The target is the hemerythrin HHE cation binding domain-containing protein of Corynebacterium vitaeruminis.

Target sequence: MLEVMNPQYPADSLAAQLTDDHAAIDAPFHAVARGETFPEALDNLSSAVHDLRSHIYMEEEHLFPPLREAGMMMPVMVMIREHAQMWPLLDRIDQAIAAPSHDELPTLCQQVAGLLKDHNEKEEQILYSQADATVPAGAAAIIESILDTHVLPQGWVCQGLH

Starting minibinder sequence: KKLSPEEIAKLAEALLDEFMEVYMEASDEEREWVKKEYEKIMKERKEKGLSPLEFLEKQAELVEKLKERVKKRKAQ

Folding the sequences together gives this model.
């Protein structure tokens, strides 16, 4: 429970918006990890997979570059590596949603939720905390647009898999 | 002994794990210090053309210095 968290970030800051997107994306993975595989839960999961890919795209192409230039290259490289660990699991989840049987979905979502928990904590504490002071206004506007639309360029794949 | 590019990459991956572990425990001041020191390493790499092994060694030295700073602060 984060009720005692120090409110260091205004609600409209990049740090708050990025953190909120993490929370929204996490919820469908947790629901399916608990065994909820009825049709609406799977629709929500499919959307969350898409939104997670878009979030990763936004980070690697728009958020991370200015952070790398500001001396954060080592933390950024760790995050990119962790994105590459998740991406194949997301492919497996997409396939399992489309399959006649959904029996493997709770286990796959448990794996992704486990990776996300540690990953998101690190990003929020060490990278998102630097975003509002570091990211130029132009990049910030692009980031905010992607957080609202969850655009994902056709064929884009996270950098750690190349 | 000369290290292959693959061996250097494996060592670099291990160094990232060491770095993240100590960085998560570092204070705001220690995090700011290491960011500035890292920028110096990047400037040196650009100006002198450090080899991959030389760059790795500079990064490893920085991580050890960060560990020492964190250890000293926590011992106070």
């Amino acid at each position: 429970m984060l009720e005692v968290m120090n409110p260091q970030y205004p609600a409209d800051s990049l740090a708050a918006q990025l953190t909120d997107d993490h929370a929204a994306i996490d919820a469908p993975f947790h629901a399916v990890a608990r065994g909820e595989t009825f049709p609406e839960a799977l629709d929500n999961l499919s959307s969350a997979v898409h939104d997670l890919r878009s979030h990763i795209y936004m980070e690697e192409e728009h958020l991370f570059p200015p952070l790398r230039e500001a001396g954060m290259m080592m933390p950024v490289m760790v995050m990119i590596r962790e994105h590459a660990q998740m991406w194949p699991l997301l492919d497996r989840i997409d396939q399992a949603i489309a399959a006649p049987s959904h029996d493997e979905l709770p286990t796959l979502c448990q794996q992704v939720a486990g990776l996300l928990k540690d990953h998101n904590e690190k990003e929020e504490q060490i990278l998102y905390s630097q975003a509002d002071a570091t990211v130029p206004a132009g990049a910030a506007a692009i980031i905010e647009s992607i957080l609202d639309t969850h655009v994902l360029p056709q064929g884009w794949v996270c950098q750690g898999l190349h | 002994k000369k290290l292959s590019p693959e061996e250097i990459a494996k060592l670099a991956e291990a160094l990232l794990d060491e770095f993240m572990e100590v960085y998560m425990e570092a204070s705001d001041e220690e995090r700011e210090w290491v960011k500035k020191e890292y920028e110096k390493i990047m400037k040196e790499r650009k100006e002198k053309g450090l080899s991959p092994l030389e760059f790795l060694e500079k990064q490893a030295e920085l991580v050890e210095k960060l560990k020492e700073r964190v250890k000293k602060r926590k011992a106070q």

All complex structures and all effects on binding described here are computed, not measured.

The first variant combines M24R and R45Q. Binder M24, in helix 1, rests against target K122 and I126, while R45, in helix 2, only grazes target M73. Carrying these mutations, the binder is predicted to be much weaker than the starting design, which remains the current lead. It docks differently, with R24 forming salt bridges to target D118 and E121 and Q45 still grazing M73. The new charge pairs apparently do not make up for the original nonpolar contact.

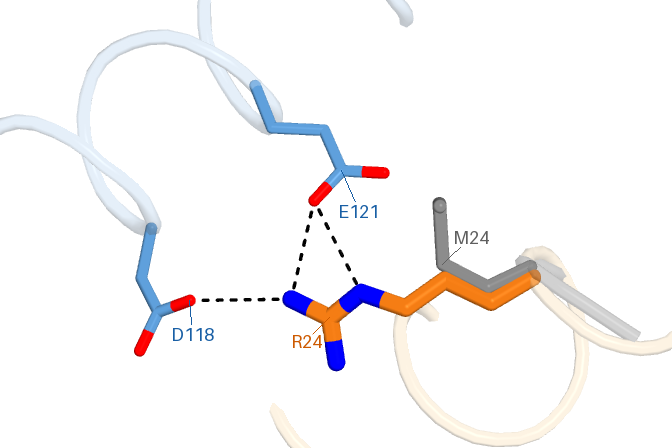
M24R near target D118 and E121, with the old binder overlaid on the new pose, the old side chain gray, the new one orange and target residues blue. Each close-up shows one of several predicted models, with close polar atoms joined by dashes; the discussion ignores those that don't recur across predictions.

F19M and K35W alter both helices. Binder F19 lies against target M74 and P75, and K35 touches target M72 and hydrogen-bonds to Q130. The predicted change in binding is a large decrease, and the variant is dropped. No reliable placement emerges. Tryptophan lacks lysine's flexible, amine-tipped chain and methionine lacks the flat ring, so either could be responsible.

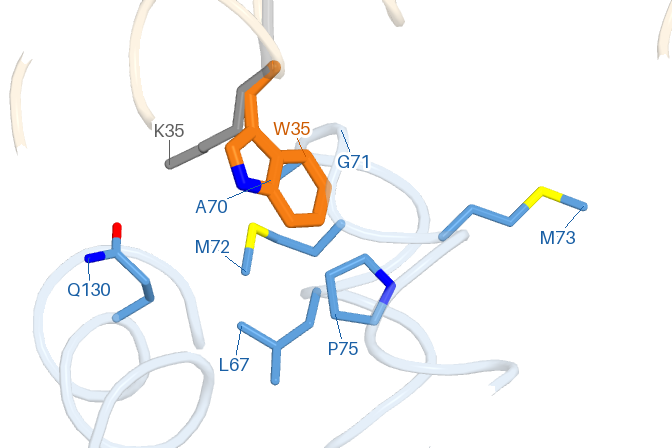
K35W overlaid on the earlier pose, near target M72 and Q130.

L15V, D17W and Y23M all fall in helix 1, where L15 touches target M74, D17 forms a salt bridge with target R81, and Y23 meets target P75 and I126. Modelled binding under these mutations is severely impaired, and none is kept. In a different pose, V15 has no lasting contact, W17 lies on target Q125 and I126, and M23 on G71 and M72. Trading the charge pair for a large ring may drive the rearrangement.

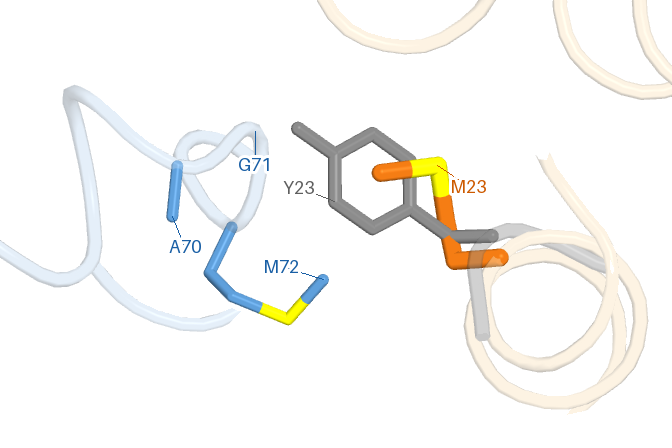
Y23M near target G71 and M72, with the old binder overlaid on the new pose.

Another helix 1 variant carries L16I, M20L and M24N. L16 sits against target M74, M77 and V78, M20 against P75, V78, K122 and I126, and M24 against K122 and I126. Binding-wise, it is predicted to be far worse and is discarded. Its position on the target is uncertain. Branched or shorter side chains may not follow this surface as the flexible methionines do.

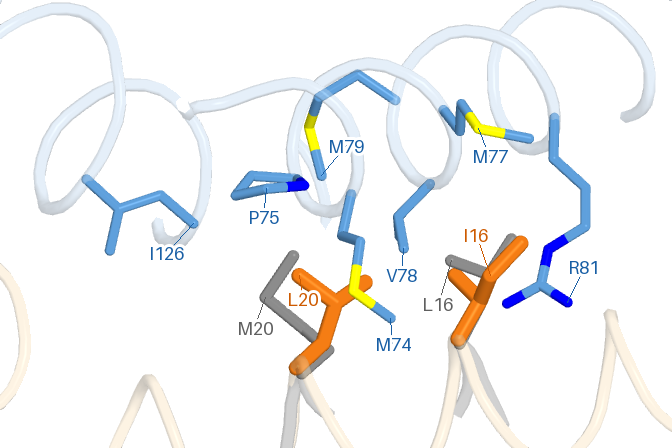
M20L and L16I overlaid on the earlier pose, near target M74, V78 and I126.

L16I and M20L recur with L15I, which changes a leucine touching target M74. The computed call is much weaker binding than the current lead, which stands. Again the complex is poorly defined. All three substitutions remain hydrophobic, suggesting that shape matters as well as nonpolar character.

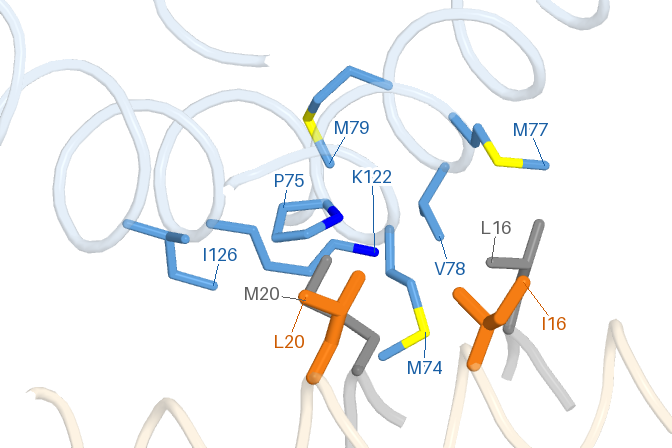
M20L and L16I near target M74, P75, V78 and I126.

E13D shortens a helix 1 residue that holds target R81 through a salt bridge and a backbone hydrogen bond, and M20F replaces the methionine spanning target P75, V78, K122 and I126. With both, the binder is expected to be far weaker, and they are set aside. No dependable pose is found. Aspartate may fall short of R81, or the rigid ring may not fit where methionine does.

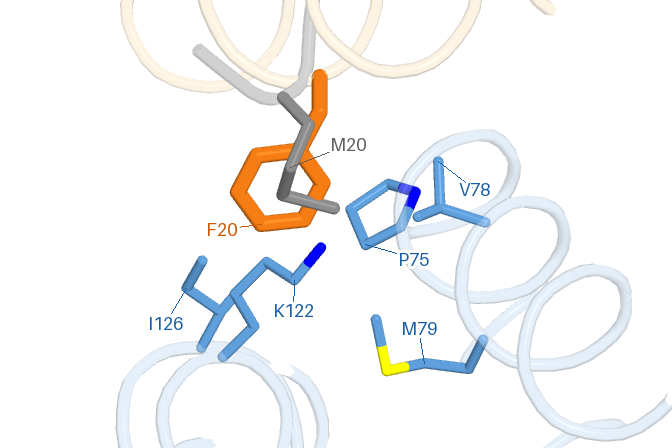
M20F near target P75, V78, K122 and I126.

D17E lengthens the partner of target R81, and D28P changes a helix 2 residue with no persistent target contact. Predicted binding drops sharply, so the current lead is retained. The binder has no well-defined placement. With the charge preserved, altered salt-bridge geometry or proline's backbone constraint could be the cause.

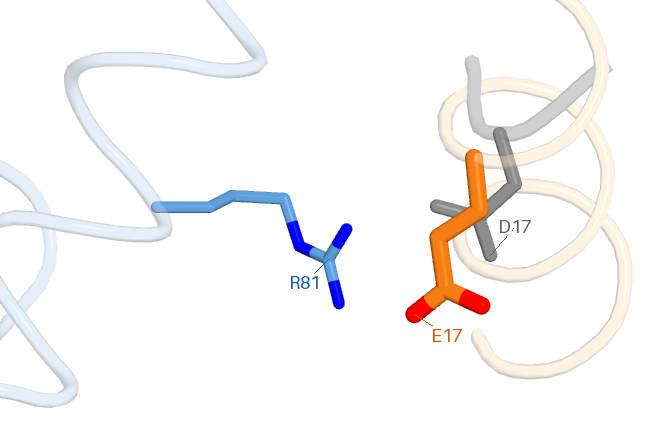
D17E beside target R81.

K35F and R45P lie in helix 2, where K35 contacts target M72 and Q130 and R45 brushes target M73. Binding to the target is predicted to be greatly impaired, and the pair is rejected. The docking is unresolved. Phenylalanine cannot hydrogen-bond to Q130, and proline may disrupt the helix.

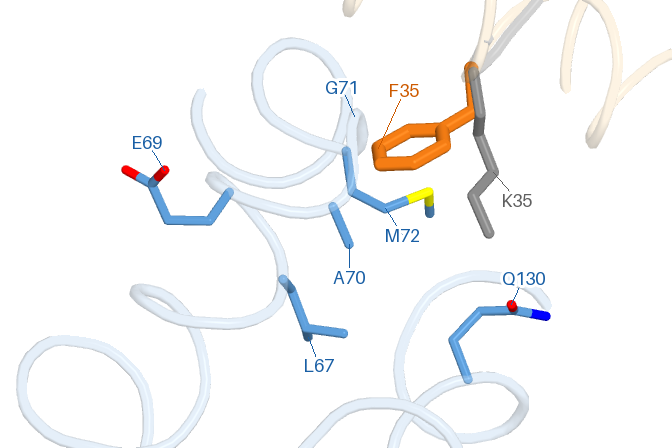
K35F overlaid on the earlier pose, near target M72 and Q130.

E13W, R31K and Q59S touch all three helices. E13 pairs with target R81, while R31 in helix 2 skims target Q125 and I126 and Q59 in helix 3 skims target M74. In modelled binding, this variant is much worse and is not kept. It yields no trustworthy pose. A bulky ring beside R81 is one possible cause, but the other mutations cannot be excluded.

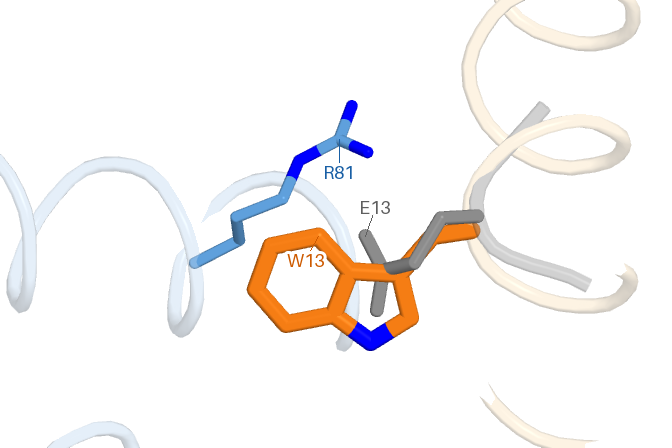
E13W beside target R81.

D17E returns with Y38F, which removes the hydroxyl from a helix 2 tyrosine lying on target M73 and M74. The prediction is for greatly weakened binding, leaving the current lead in place. No settled complex emerges. Both variants containing D17E fare badly, so reach toward target R81 may matter, although the mutation is never tested alone.

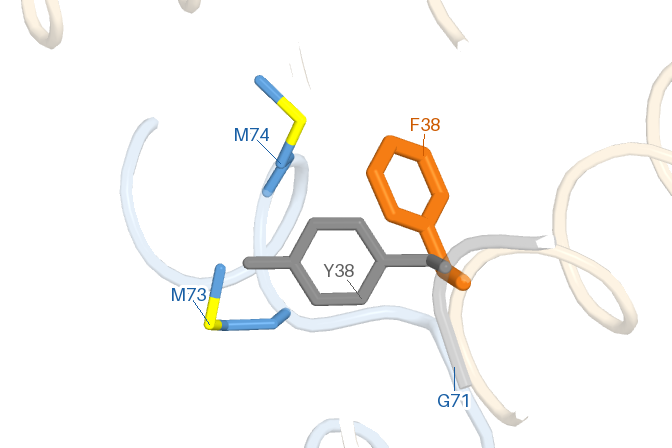
Y38F near target G71, M73 and M74.

Y38M, E39Q and R45Y are all in helix 2. Y38 lies on target M73 and M74, E39 touches target A70, and R45 grazes M73. Carrying these mutations, the binder is predicted to be stronger, and it becomes the current lead. M38 keeps M73 and M74 and adds target G71, Q39 keeps A70 and hydrogen-bonds to the backbone of target E69, and Y45 makes no lasting contact. Binder M42 gains target R68 and binder V63 gains M74, while M20 loses target P75. A flexible methionine plausibly fits this methionine-rich stretch better, and glutamine provides a hydrogen-bond donor while removing a negative charge near E69. The individual contributions are not separated.

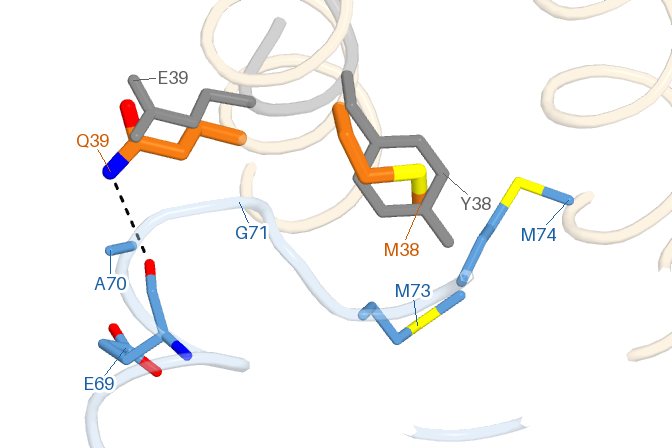
Y38M and E39Q near target E69, A70, G71, M73 and M74.

On this background, R31H changes a residue just reaching target Q125, and M38K changes the methionine on target G71, M73 and M74. The computed change in binding is a large decrease, and neither is adopted. The pose shifts, leaving H31 without steady contact and K38 on target G71 and M72. Binder E6 and A9 now meet target R81, which loses its salt bridge to D17 and backbone hydrogen bond to E13, and L16 exchanges target M77 for P75. A charge at position 38 probably suits the target methionines poorly.

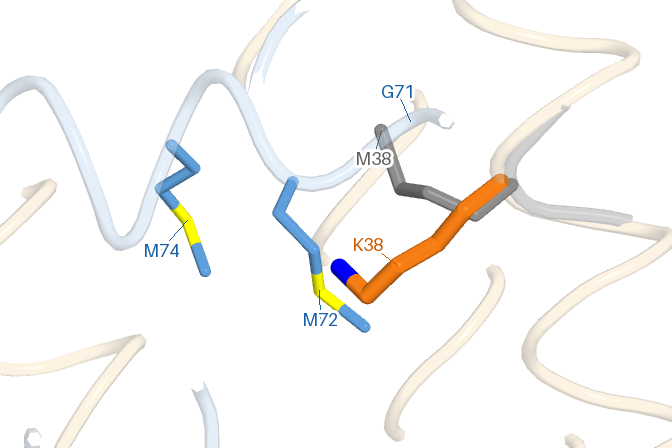
M38K near target G71, M72 and M74, with the old binder overlaid on the new pose.

Y23D, R31M and Q39E come together. Y23 rests on target I126, R31 skims target Q125, and Q39 contacts target A70 and the E69 backbone. Predicted binding under these mutations is heavily impaired, and the current lead stays. The placement is unreliable. Aspartate puts a charge against nonpolar I126, a likely penalty, and glutamate gives up the amide donor at position 39.

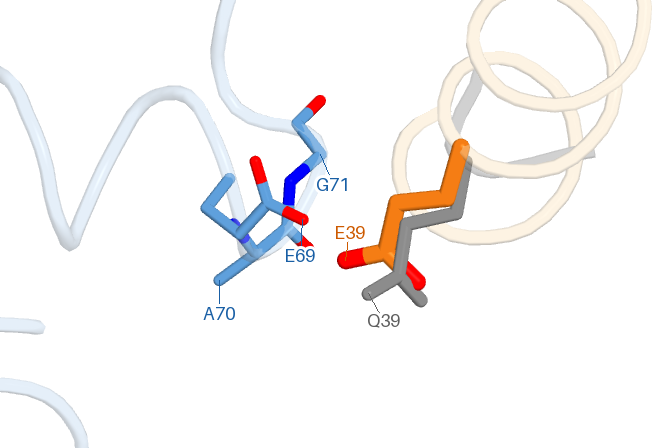
Q39E overlaid on the earlier pose, near target E69, A70 and G71.

D17L replaces the acid paired with target R81, and K35E replaces the lysine that now runs along target A70, G71 and M72 and bonds to Q130. Binding-wise, the variant is expected to be far worse and is abandoned. No convincing pose results. Leucine cannot form the salt bridge and glutamate is shorter and opposite in charge to lysine, so polar anchors on both helices are probably lost.

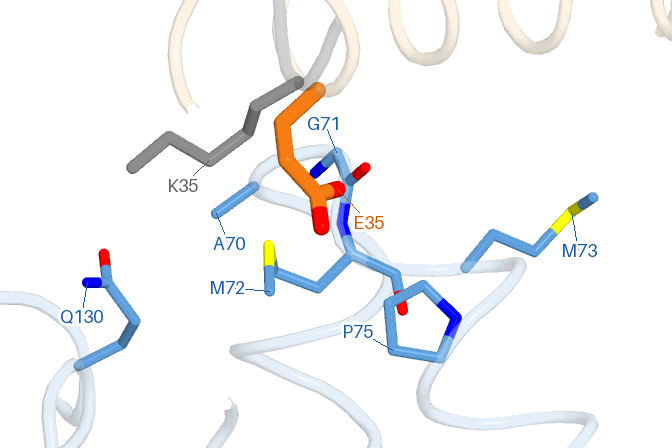
K35E overlaid on the earlier pose, near target A70, M72 and Q130.

L16N and F19W alter neighbors on helix 1, where L16 touches target M74, M77 and V78 and F19 touches M74 and P75. The computed call is binding about unchanged from the current lead, which is retained. N16 keeps only M74, whereas W19 adds target M72. Binder M20 regains P75, Y23 gains M72 and Q59 gains M74, but E13 loses both bonds to target R81 and K35 loses A70. The larger ring may offset the smaller, polar residue. This result also suggests that neither L16 nor the E13 salt bridge is indispensable.

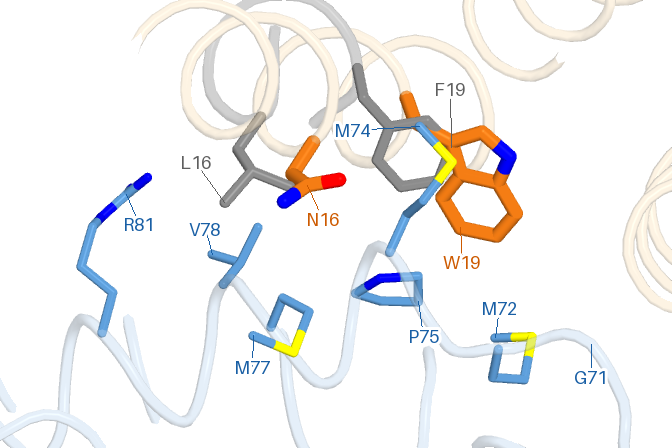
L16N and F19W near target M72, M74, P75, M77 and V78.

F19W is next combined with M42T and Q59Y. F19 lies on target M74 and P75, M42 in helix 2 on target R68 and M73, and Q59 on M73. With these mutations, the binder is predicted to be much weaker, and they are not carried forward. W19 moves to target I126, T42 barely reaches target E69 and G71, and Y59 has no steady partner. E13 gains contact with target R81, but K35 loses A70, M38 loses M73 and V63 loses M74. Since F19W was tolerated alongside L16N, the loss of contacts around M73 is the likelier cause.

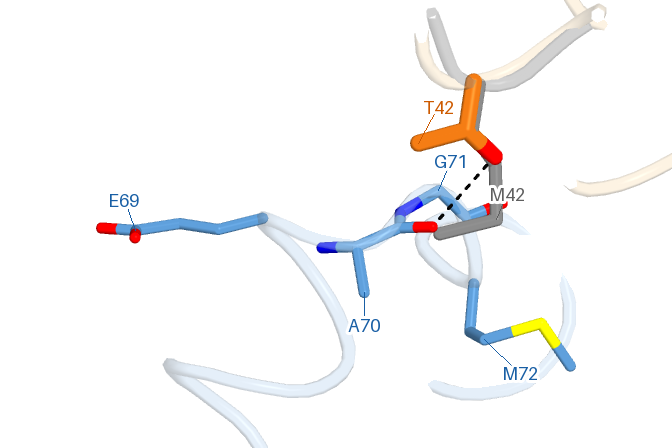
M42T near target E69 and G71, with the old binder overlaid on the new pose.

E13K and D17W replace both acids paired with target R81, and M24K replaces a methionine on target K122 and I126. Modelled binding falls steeply, and the variant is discarded. The complex is ill defined. Both salt bridges become impossible, and the new lysines would face positively charged target residues, making repulsion a plausible factor.

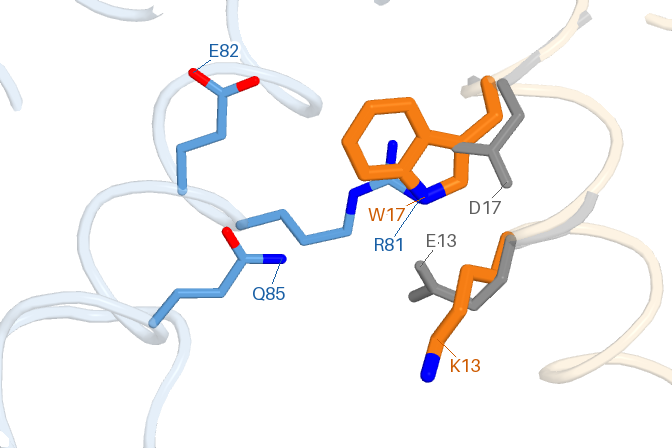
E13K and D17W overlaid on the earlier pose, near target R81, E82 and Q85.

A12K changes a helix 1 alanine with no lasting target contact, and Y23M changes the tyrosine on target I126. Binding under these mutations is predicted to be improved, and this variant becomes the current lead. K12 reaches target M77, presumably through its aliphatic chain, and M23 keeps I126. Binder M20 recovers target P75, and M24 and R31 settle against target Q125. E13 loses its backbone hydrogen bond to target R81, and L15 and M38 lose target M74. The slimmer residue at 23 may let its neighbors sit closer, though credit cannot be divided between the mutations. The earlier poor result with Y23M may therefore reflect its companions, L15V and D17W, or the different background.

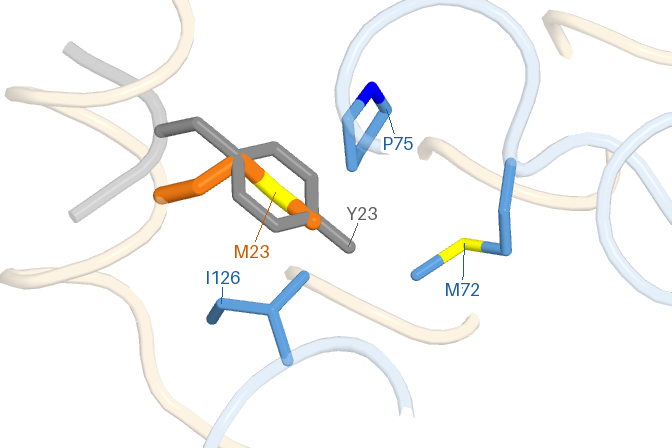
Y23M near target M72, P75 and I126.

M23F, M24I and M38R each replace a methionine. M23 touches target I126, M24 spans target E121, K122, Q125 and I126, and M38 lies on target G71 and M73. In predicted binding, the variant is far worse, and the current lead stands. No credible pose is obtained. Tyrosine worked at position 23 in earlier leads, so the short, branched isoleucine and the charged arginine are the more likely causes.

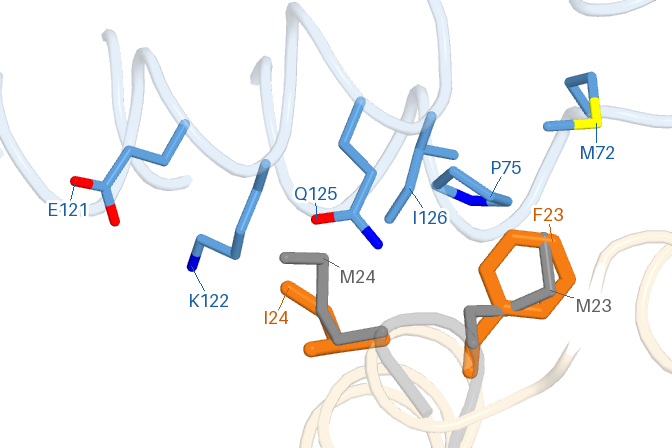
M24I and M23F near target E121, K122, Q125 and I126.

The best design overall carries A12K, Y23M, Y38M, E39Q and R45Y. It has a confidently modelled interface and is predicted to bind far better than the starting design.

Final sequence: KKLSPEEIAKLKEALLDEFMEVMMEASDEEREWVKKEMQKIMKEYKEKGLSPLEFLEKQAELVEKLKERVKKRKAQ

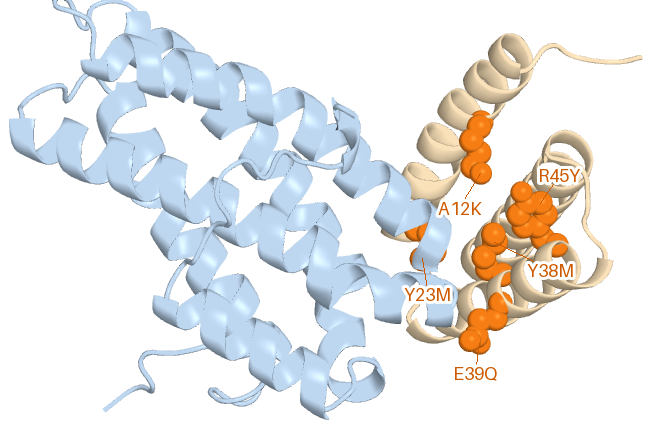
The whole final complex, with the target pale blue, the binder pale orange and side chains that differ from the start as orange spheres.

For this target, the predictions favor flexible nonpolar side chains over two patches, flanked by polar anchors. On helix 1, L16 and F19 cover the patch formed by target M74, P75, M77 and V78, with K12 reaching M77. Binder M20 links that patch to target K122, and M23 and M24 cover the second patch around I126. On helix 2, M38 and M42 meet target M73, supported by F55 and Q59 of helix 3, while V63 meets M74. The favored anchors are D17 and, less critically, E13 for target R81, K35 for target Q130, and a neutral amide at 39 for the target E69 backbone.

The predictions argue against replacing D17, M20, M24 or K35, even with similar residues where these were tried, against charge at 23 or 38 or positive charge facing target R81, and against shortening M42 or placing proline in helix 2. Positions 16 and 19 appear more forgiving when changed together. Because every variant carries several mutations, these preferences are inferences from combinations.